A glutamate on a helix, with a valine and leucines nearby, sits in the middle of the site studied here. It belongs to a Leucobacter protein of the 4'-phosphopantetheinyl transferase superfamily, and the binder is an antibody Fv. All structures and outcomes come from computed predictions, and no affinity has been measured.

Target sequence: MADYLLHHVCGAPAGYDHIGRPIHPTGAGASASHDGVWVVAATARYAIGVDVVAIDRASSIPNSAFDALELTRIGKVVTSEAQLLKARIWAAKEAHLKRLGIGLLRHPGTIVSSPSARHIRILDGNDSSCVALQSLDASHILAVTVLDENTGVQLLEYTAPIDARRYLARTRYSAPERT

Starting design: VH: EVQLQQSGPELVKPGASVKMSCKASGYTFTDTGMHWVKQKPGQGLEWIGYIDPEYDFIKYNEKFKGKATLTSDKSSSTAYMELSSLTSEDSAVYYCARFSGDGYWGQGTLVTVSA VL: DIVMTQSPATLSVTPGDRVSLSCRASQSISSDLHWYRQKSHESPRLLIKYASTRISGIPSRFSGSGSGSDFTLSINSVEPEDVGVYYCQNVFRIATTFGSGTKLEIK

Backbone model:
């Protein structure tokens, strides 16, 4: 399913690297994810990661995926709000790891999140990502890595003729704000 | 002491909009989300929506999508709700609330929509 | 949506009576249930969080029990100041829902 969407947004069949990460046919960035009815693919002129997470599945995310400060904030809110926070932080960390192409080689509990406005900054040793977050529907969070907080994200929704799945694709780079 | 101080009562005409405020004090505003709840006279409590001021993340009750708009301002520790295209069905007391910790509610903002 | 069903709708009592208020959820919500009392012309006041944890400053005559889908608020010896409407609330989901309320009145 993600292969189909990657083909559409890349304009040609996507390749894959040695760990299964999508490669844009022109050498630009590509990433894909799915959860539930959502299948998402993203492309950019730079390395990109995308993740989609069902909020109700956040209870299955182990506490070891979060650092001490994140766990403290999660512990200050009611159960339902904790699930939302876990889903957002987890999706951002996954998008970051996908951008780097190092998935299972880095433990998410050692990665630090720093929230701002509609974004989360992910700090991971000498690596960092700016991750844009938004709600796709009542139950899913989309995370996509961007260059900075001023980078726009363009969503293009496709409906496949043979199923009712909702497809989202593509980030668009915007020039940094000059103020 | 935790307080949620809401803006004063509003008397408005059908078709107008109203924007109300909820100023938080006595806790770190971004530590927990803010909920909004409607109560028509003599009736129960109906959840409108939620805003997480840290991430500016918003979730609405489907019944209130297009009716209510939630925003917040971290620098003033204030949450806002705007109600649009008002009708007599919108006449109610509107509460802001946090459900975390020992639970806190604002005093309510009475909105009266009168022709 | 998780439906919260409260019973009875109205409870008329004499001061000193022991009373129990019922709240049933349409699906299991673990212990993610809050109880409120709302007096006339006031905002709701939290009495019990997470089914059984009494809020600081709430008299010991109030207690909560239950888990899963069936919950009870008990008042061991009703006092005149306990008059009001009692609501249960599902905090299992961020799209929270309230019961229709139980009105407690003094004969």

Binder residues are marked VH or VL and numbered sequentially along each chain. Each mutant is made from the working design, the best so far, and compared with it.

## Mutant 1

Q: VH T32, in CDR-H1, hydrogen-bonds to target E81, while VH G101, in CDR-H3, has no steady contact. What does VH T32S/G101E do?

A: Predicted affinity increases, and this becomes the working design. VH S32 only grazes target E81, and VH E101 only grazes target K76. VH D52 gains a salt bridge to target R88, and VH Y55 and VH F57 gain packing on target A117 and I55, respectively. VH T30 and VH D31 let go of target R73 and K76. The benefit may come from this resettling, but neither swap can be credited alone.

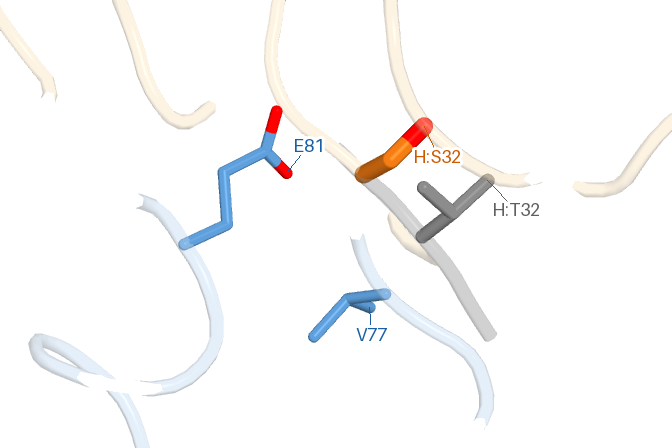
VH T32S near target V77 and E81, with the old side chain gray, the new one orange and target residues blue. Throughout, dashed lines are the polar contacts of just the one model drawn; a bond that most other predictions lack is treated as absent in the text.

## Mutant 2

Q: VH H35, in CDR-H1, lies at the edge of contact with target E81. VH F57, in CDR-H2, rests on target I55, L84, S135 and A138. How does VH H35L/F57E fare?

A: It ranks far worse and is dropped. No reliable complex emerges. Putting a charge against a largely nonpolar patch is a plausible cause, though removing the polar histidine beside target E81 could also matter.

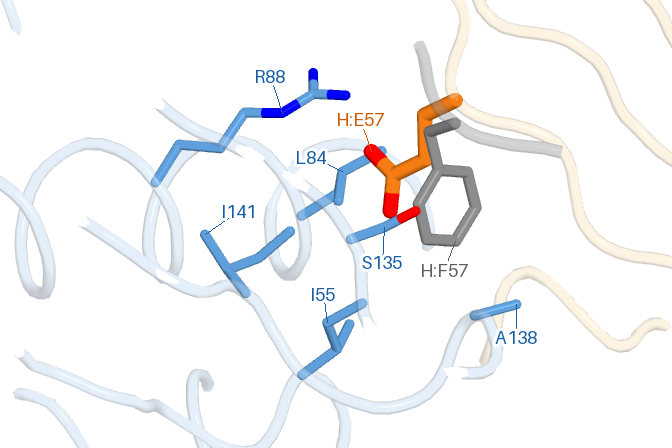
VH F57E, laid onto the earlier pose, with target I55, L84, R88, S135, A138 and I141.

## Mutant 3

Q: VL Y50, in CDR-L2, hydrogen-bonds to the backbone of target T79. What follows from VL Y50L?

A: Predicted affinity is lower, so the tyrosine stays. Leucine makes no lasting contact, and the backbone hydrogen bond between VL V91 and target S80 also goes, although VH E54 gains packing on target P115. The tyrosine hydroxyl probably helps hold VL against this stretch.

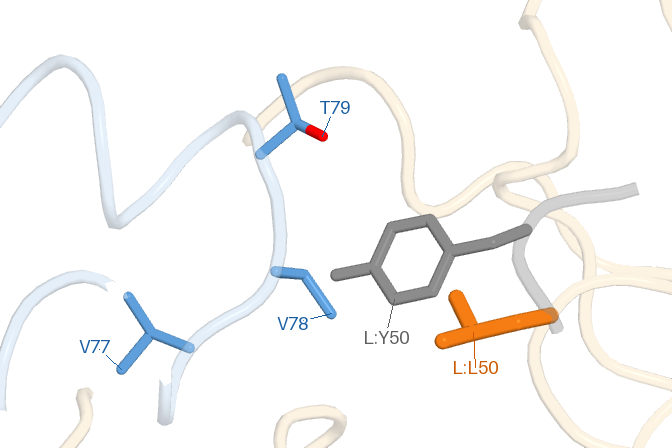
VL Y50L beside target V77, V78 and T79.

## Mutant 4

Q: VH D56, in CDR-H2, packs against target R118 and forms a salt bridge with it. How does VH D56Q compare?

A: It comes out far behind in the prediction and is set aside. Glutamine cannot form a salt bridge, but the model finds no dependable placement for the binder, so the contacts cannot show whether charge is the reason.

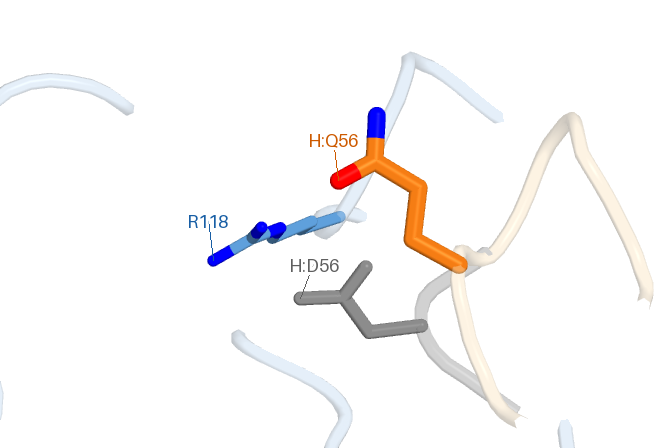
VH D56Q, laid onto the earlier pose, with target R118.

## Mutant 5

Q: VH D31, in CDR-H1, brushes target V77, and VL Y50 bonds to the backbone of target T79. What happens with VH D31Y/VL Y50W?

A: This mutant is expected to be a much weaker binder, and neither swap is kept. Its position on the target is uncertain. Both side chains grow and may crowd the interface, and tryptophan, like leucine, lacks the tyrosine hydroxyl. The two effects cannot be separated.

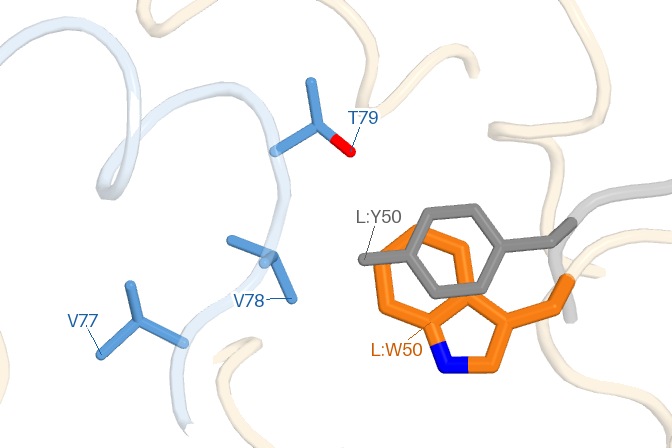
VL Y50W beside target V77, V78 and T79.

## Mutant 6

Q: VH D52, in CDR-H2, forms a salt bridge with target R88. What is the effect of VH D52W?

A: Predicted affinity is much higher, and the swap joins the working design. Tryptophan lies against target E81, L84 and L85. VH Y50 gains a hydrogen bond to target E81, VH Y55 trades target A117 for L85, and VH D56 loses its packing on target R118. Covering the helix's leucines with a broad ring is probably worth more than the lost ion pair. Removing an acid near target E81 may help too.

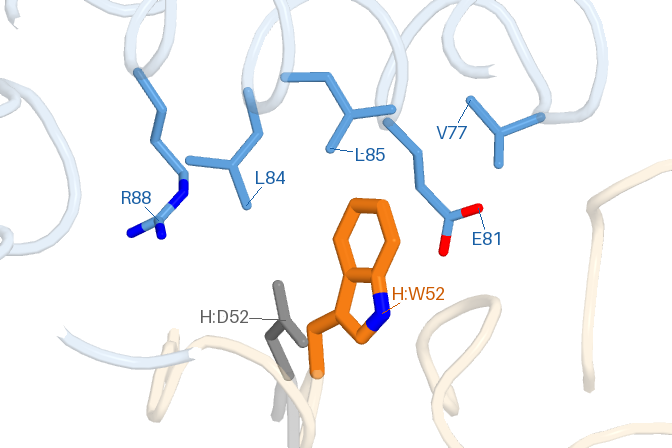
VH D52W among target V77, E81, L84, L85 and R88.

## Mutant 7

Q: The backbone of VH G33, in CDR-H1, hydrogen-bonds to target E81. Where does VH G33N rank?

A: It ranks far worse, so glycine remains. The prediction yields no trustworthy complex. An added side chain may block the close approach to target E81 or disturb a loop shape that glycine allows.

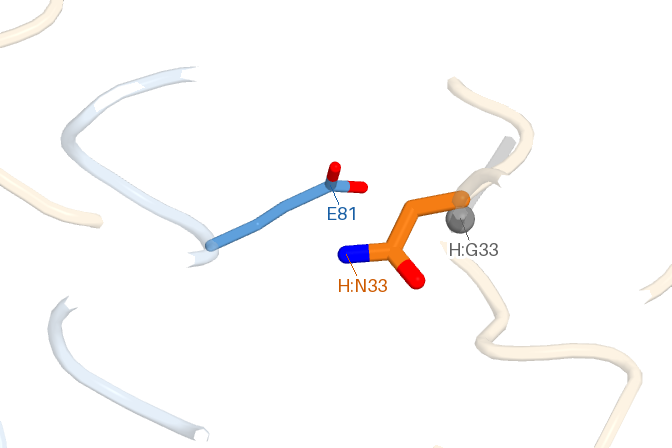
VH G33N, laid onto the earlier pose, with target E81.

## Mutant 8

Q: In CDR-L3, VL V91 packs against target V78 and shares a backbone hydrogen bond with target S80. VL R93 lies against target D56 and forms a salt bridge with it. What does VL V91T/R93G do?

A: Predicted affinity decreases, and the pair is discarded. VL T91 just reaches target S80, and VL G93 skims target S80 and Q83. VH S100 also loses its hold on target V77 and V78. A more polar residue at VL 91 and a missing side chain at VL 93 could each loosen the fit.

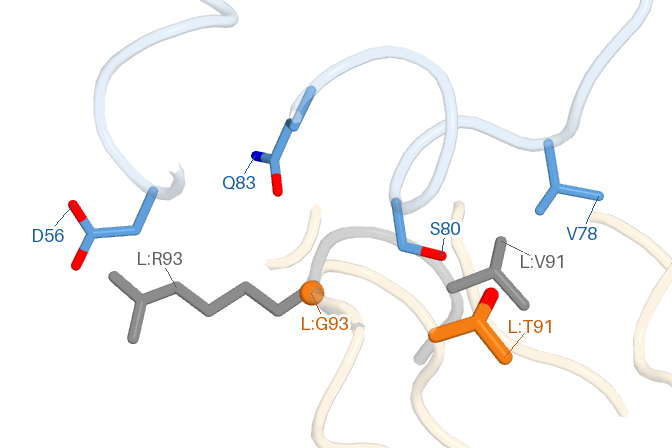
VL V91T/R93G with target D56, V78, S80 and Q83.

## Mutant 9

Q: VL I55, in CDR-L2, makes no steady contact with the target. How does VL I55L fare?

A: Predicted affinity is essentially unchanged, and the working design stands. Leucine makes no steady contact either, which likely explains why this conservative swap matters so little.

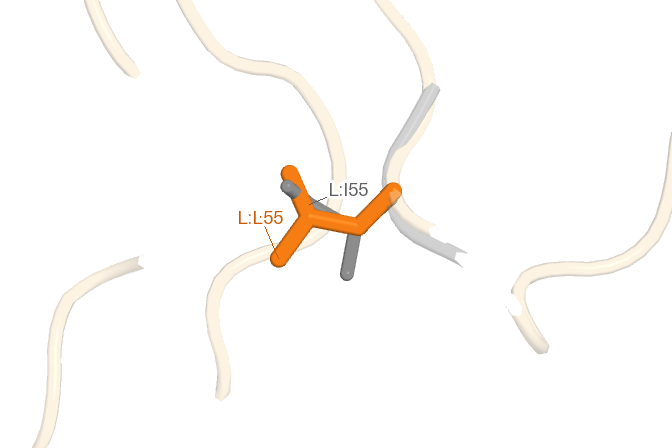
VL I55L, with no target residue close enough to draw.

## Mutant 10

Q: VH S100, in CDR-H3, packs against target V77 and hydrogen-bonds to target E81 and the backbone of target V78. What comes of VH S100P?

A: It falls behind in the prediction, so serine is retained. Proline makes only glancing contact with target V78, and VL V91 stops packing there. Proline has neither a hydroxyl nor a backbone NH to donate, which probably accounts for the lost bonds.

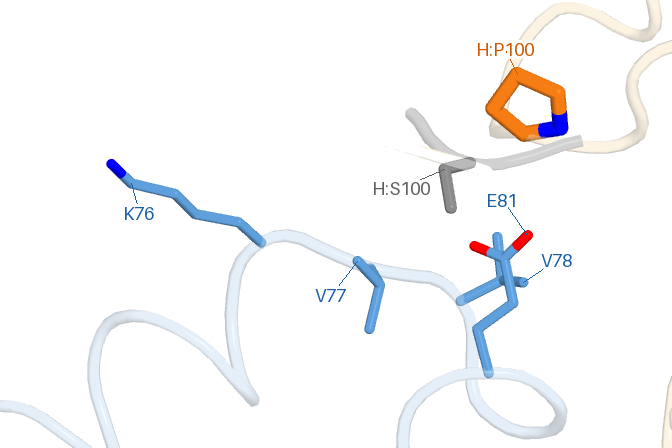
VH S100P near target K76, V77, V78 and E81.

## Mutant 11

Q: VL I94, in CDR-L3, rests against target S80. How does VL I94T compare?

A: It is expected to be a stronger binder and becomes the working design. Threonine packs against target D56 and hydrogen-bonds to it through both backbone and side chain, while VL R93 loses its salt bridge there. VH H35 replaces VH Y50 in bonding to target E81, VH W52 reaches target V77, and VH Y55 reaches target L84. A smaller side chain may let the loop's backbone settle against target D56.

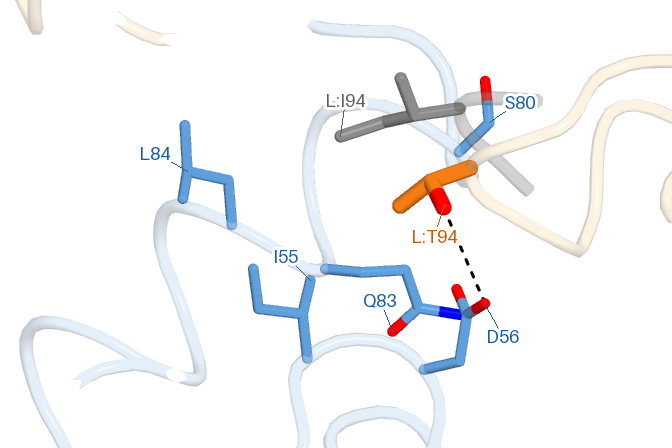
VL I94T with target I55, D56, S80, Q83 and L84.

## Mutant 12

Q: VH K59, in CDR-H2, packs against target A138 and bonds to its backbone. VL R93 does the same with target D56. What happens with VH K59W/VL R93Y?

A: Predicted affinity is much lower, and both swaps are left out. The rings keep the packing but lose the hydrogen bonds. The VH contacts gained in mutant 11 disappear, and VH Y50 bonds to target E81 again. Flexible, basic side chains may suit these backbone sites better, though either swap could be responsible.

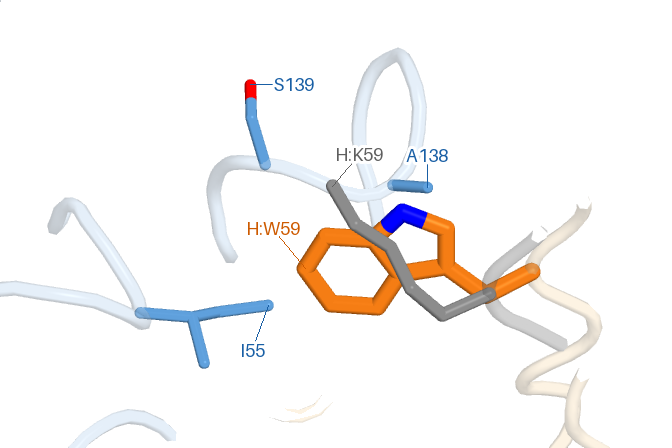
VH K59W beside target I55, A138 and S139.

## Mutant 13

Q: VH D56 still forms its salt bridge with target R118. What does VH D56Y do?

A: It ranks about the same, so aspartate stays. Tyrosine packs against target A117 and R118, which may offset the lost ion pair. A negative charge therefore seems dispensable here. Mutant 4 was made on an earlier working design, and its large drop remains unexplained.

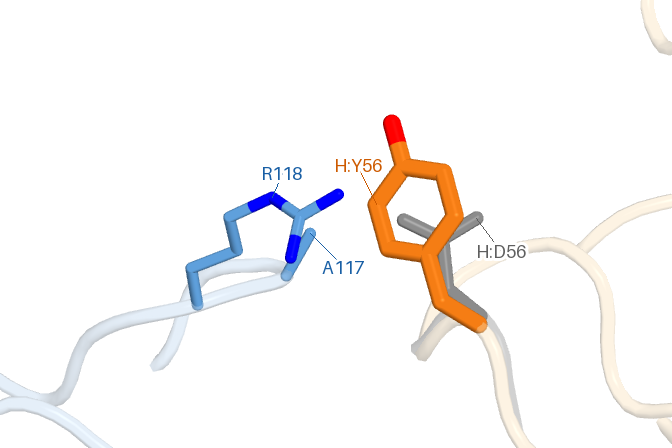
VH D56Y next to target A117 and R118.

## Mutant 14

Q: VH Y50, in CDR-H2, packs against target E81. VL T94 packs against target D56 and bonds to it through backbone and side chain. How does VH Y50F/VL T94A fare?

A: The prediction is about level, and the working design is unchanged. VH F50 only brushes target E81, while VL A94 keeps the backbone bond to target D56. Neither hydroxyl appears essential, which fits the idea that small size matters most at VL 94.

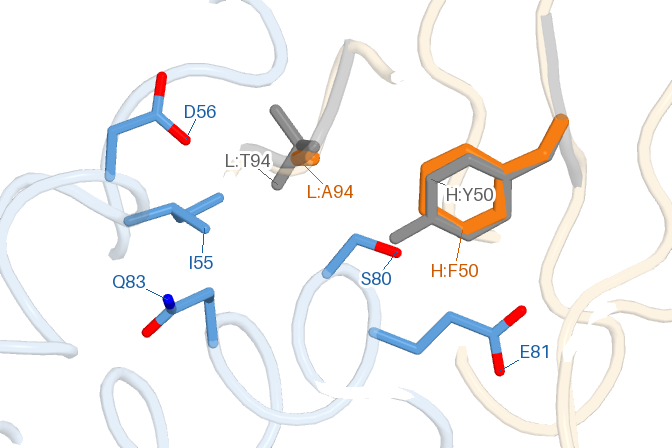
VH Y50F/VL T94A with target I55, D56, S80, E81 and Q83.

## Mutant 15

Q: VH Y55, in CDR-H2, lies across target L84, L85 and R88. What is the effect of VH Y55T?

A: Predicted affinity decreases, so tyrosine is kept. Threonine touches only target R88. VH Y50 and VL T94 also lose packing, and VH D56 loses its salt bridge. The short side chain probably leaves the leucines less well covered.

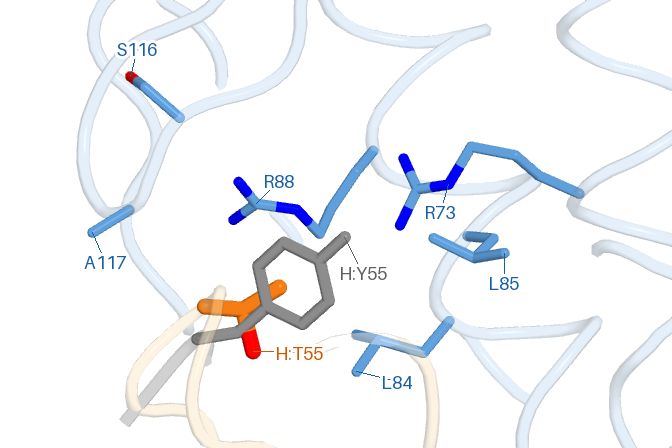
VH Y55T with target R73, L84, L85, R88, S116 and A117.

## What the target wants

The best design overall is mutant 11, carrying VH T32S/D52W/G101E and VL I94T. It ranks far better than the start, and its interface is predicted with confidence.

Final design: VH: EVQLQQSGPELVKPGASVKMSCKASGYTFTDSGMHWVKQKPGQGLEWIGYIWPEYDFIKYNEKFKGKATLTSDKSSSTAYMELSSLTSEDSAVYYCARFSEDGYWGQGTLVTVSA VL: DIVMTQSPATLSVTPGDRVSLSCRASQSISSDLHWYRQKSHESPRLLIKYASTRISGIPSRFSGSGSGSDFTLSINSVEPEDVGVYYCQNVFRTATTFGSGTKLEIK

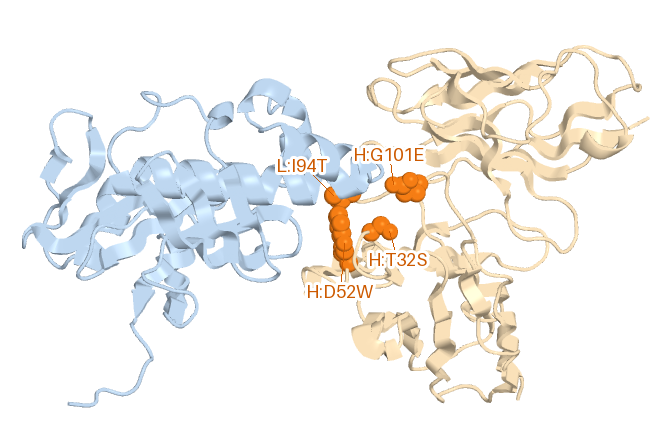
The final complex, with the target pale blue, the binder pale orange and side chains that differ from the start as orange spheres.

The predictions favor large aromatics over target L84 and L85, supplied by VH W52 and VH Y55, with VH F57 on the neighboring nonpolar patch. Around target E81 they favor glycine at VH 33 and a small hydrogen-bond donor at VH 100, with VH H35 also bonding there.

On VL, they favor tyrosine at position 50 for the backbone of target T79, and a small residue at position 94 whose backbone can reach target D56. VL V91, VL R93 and VH K59 look worth keeping, though they were only changed in paired swaps. Facing target R118, VH 56 accepts aspartate or tyrosine.

The swaps to avoid, by these predictions, are asparagine at VH 33, proline at VH 100, glutamine at VH 56, threonine at VH 55 and leucine at VL 50. With less certainty, the same goes for an acid at VH 57 and for aromatics at VH 59 and VL 93.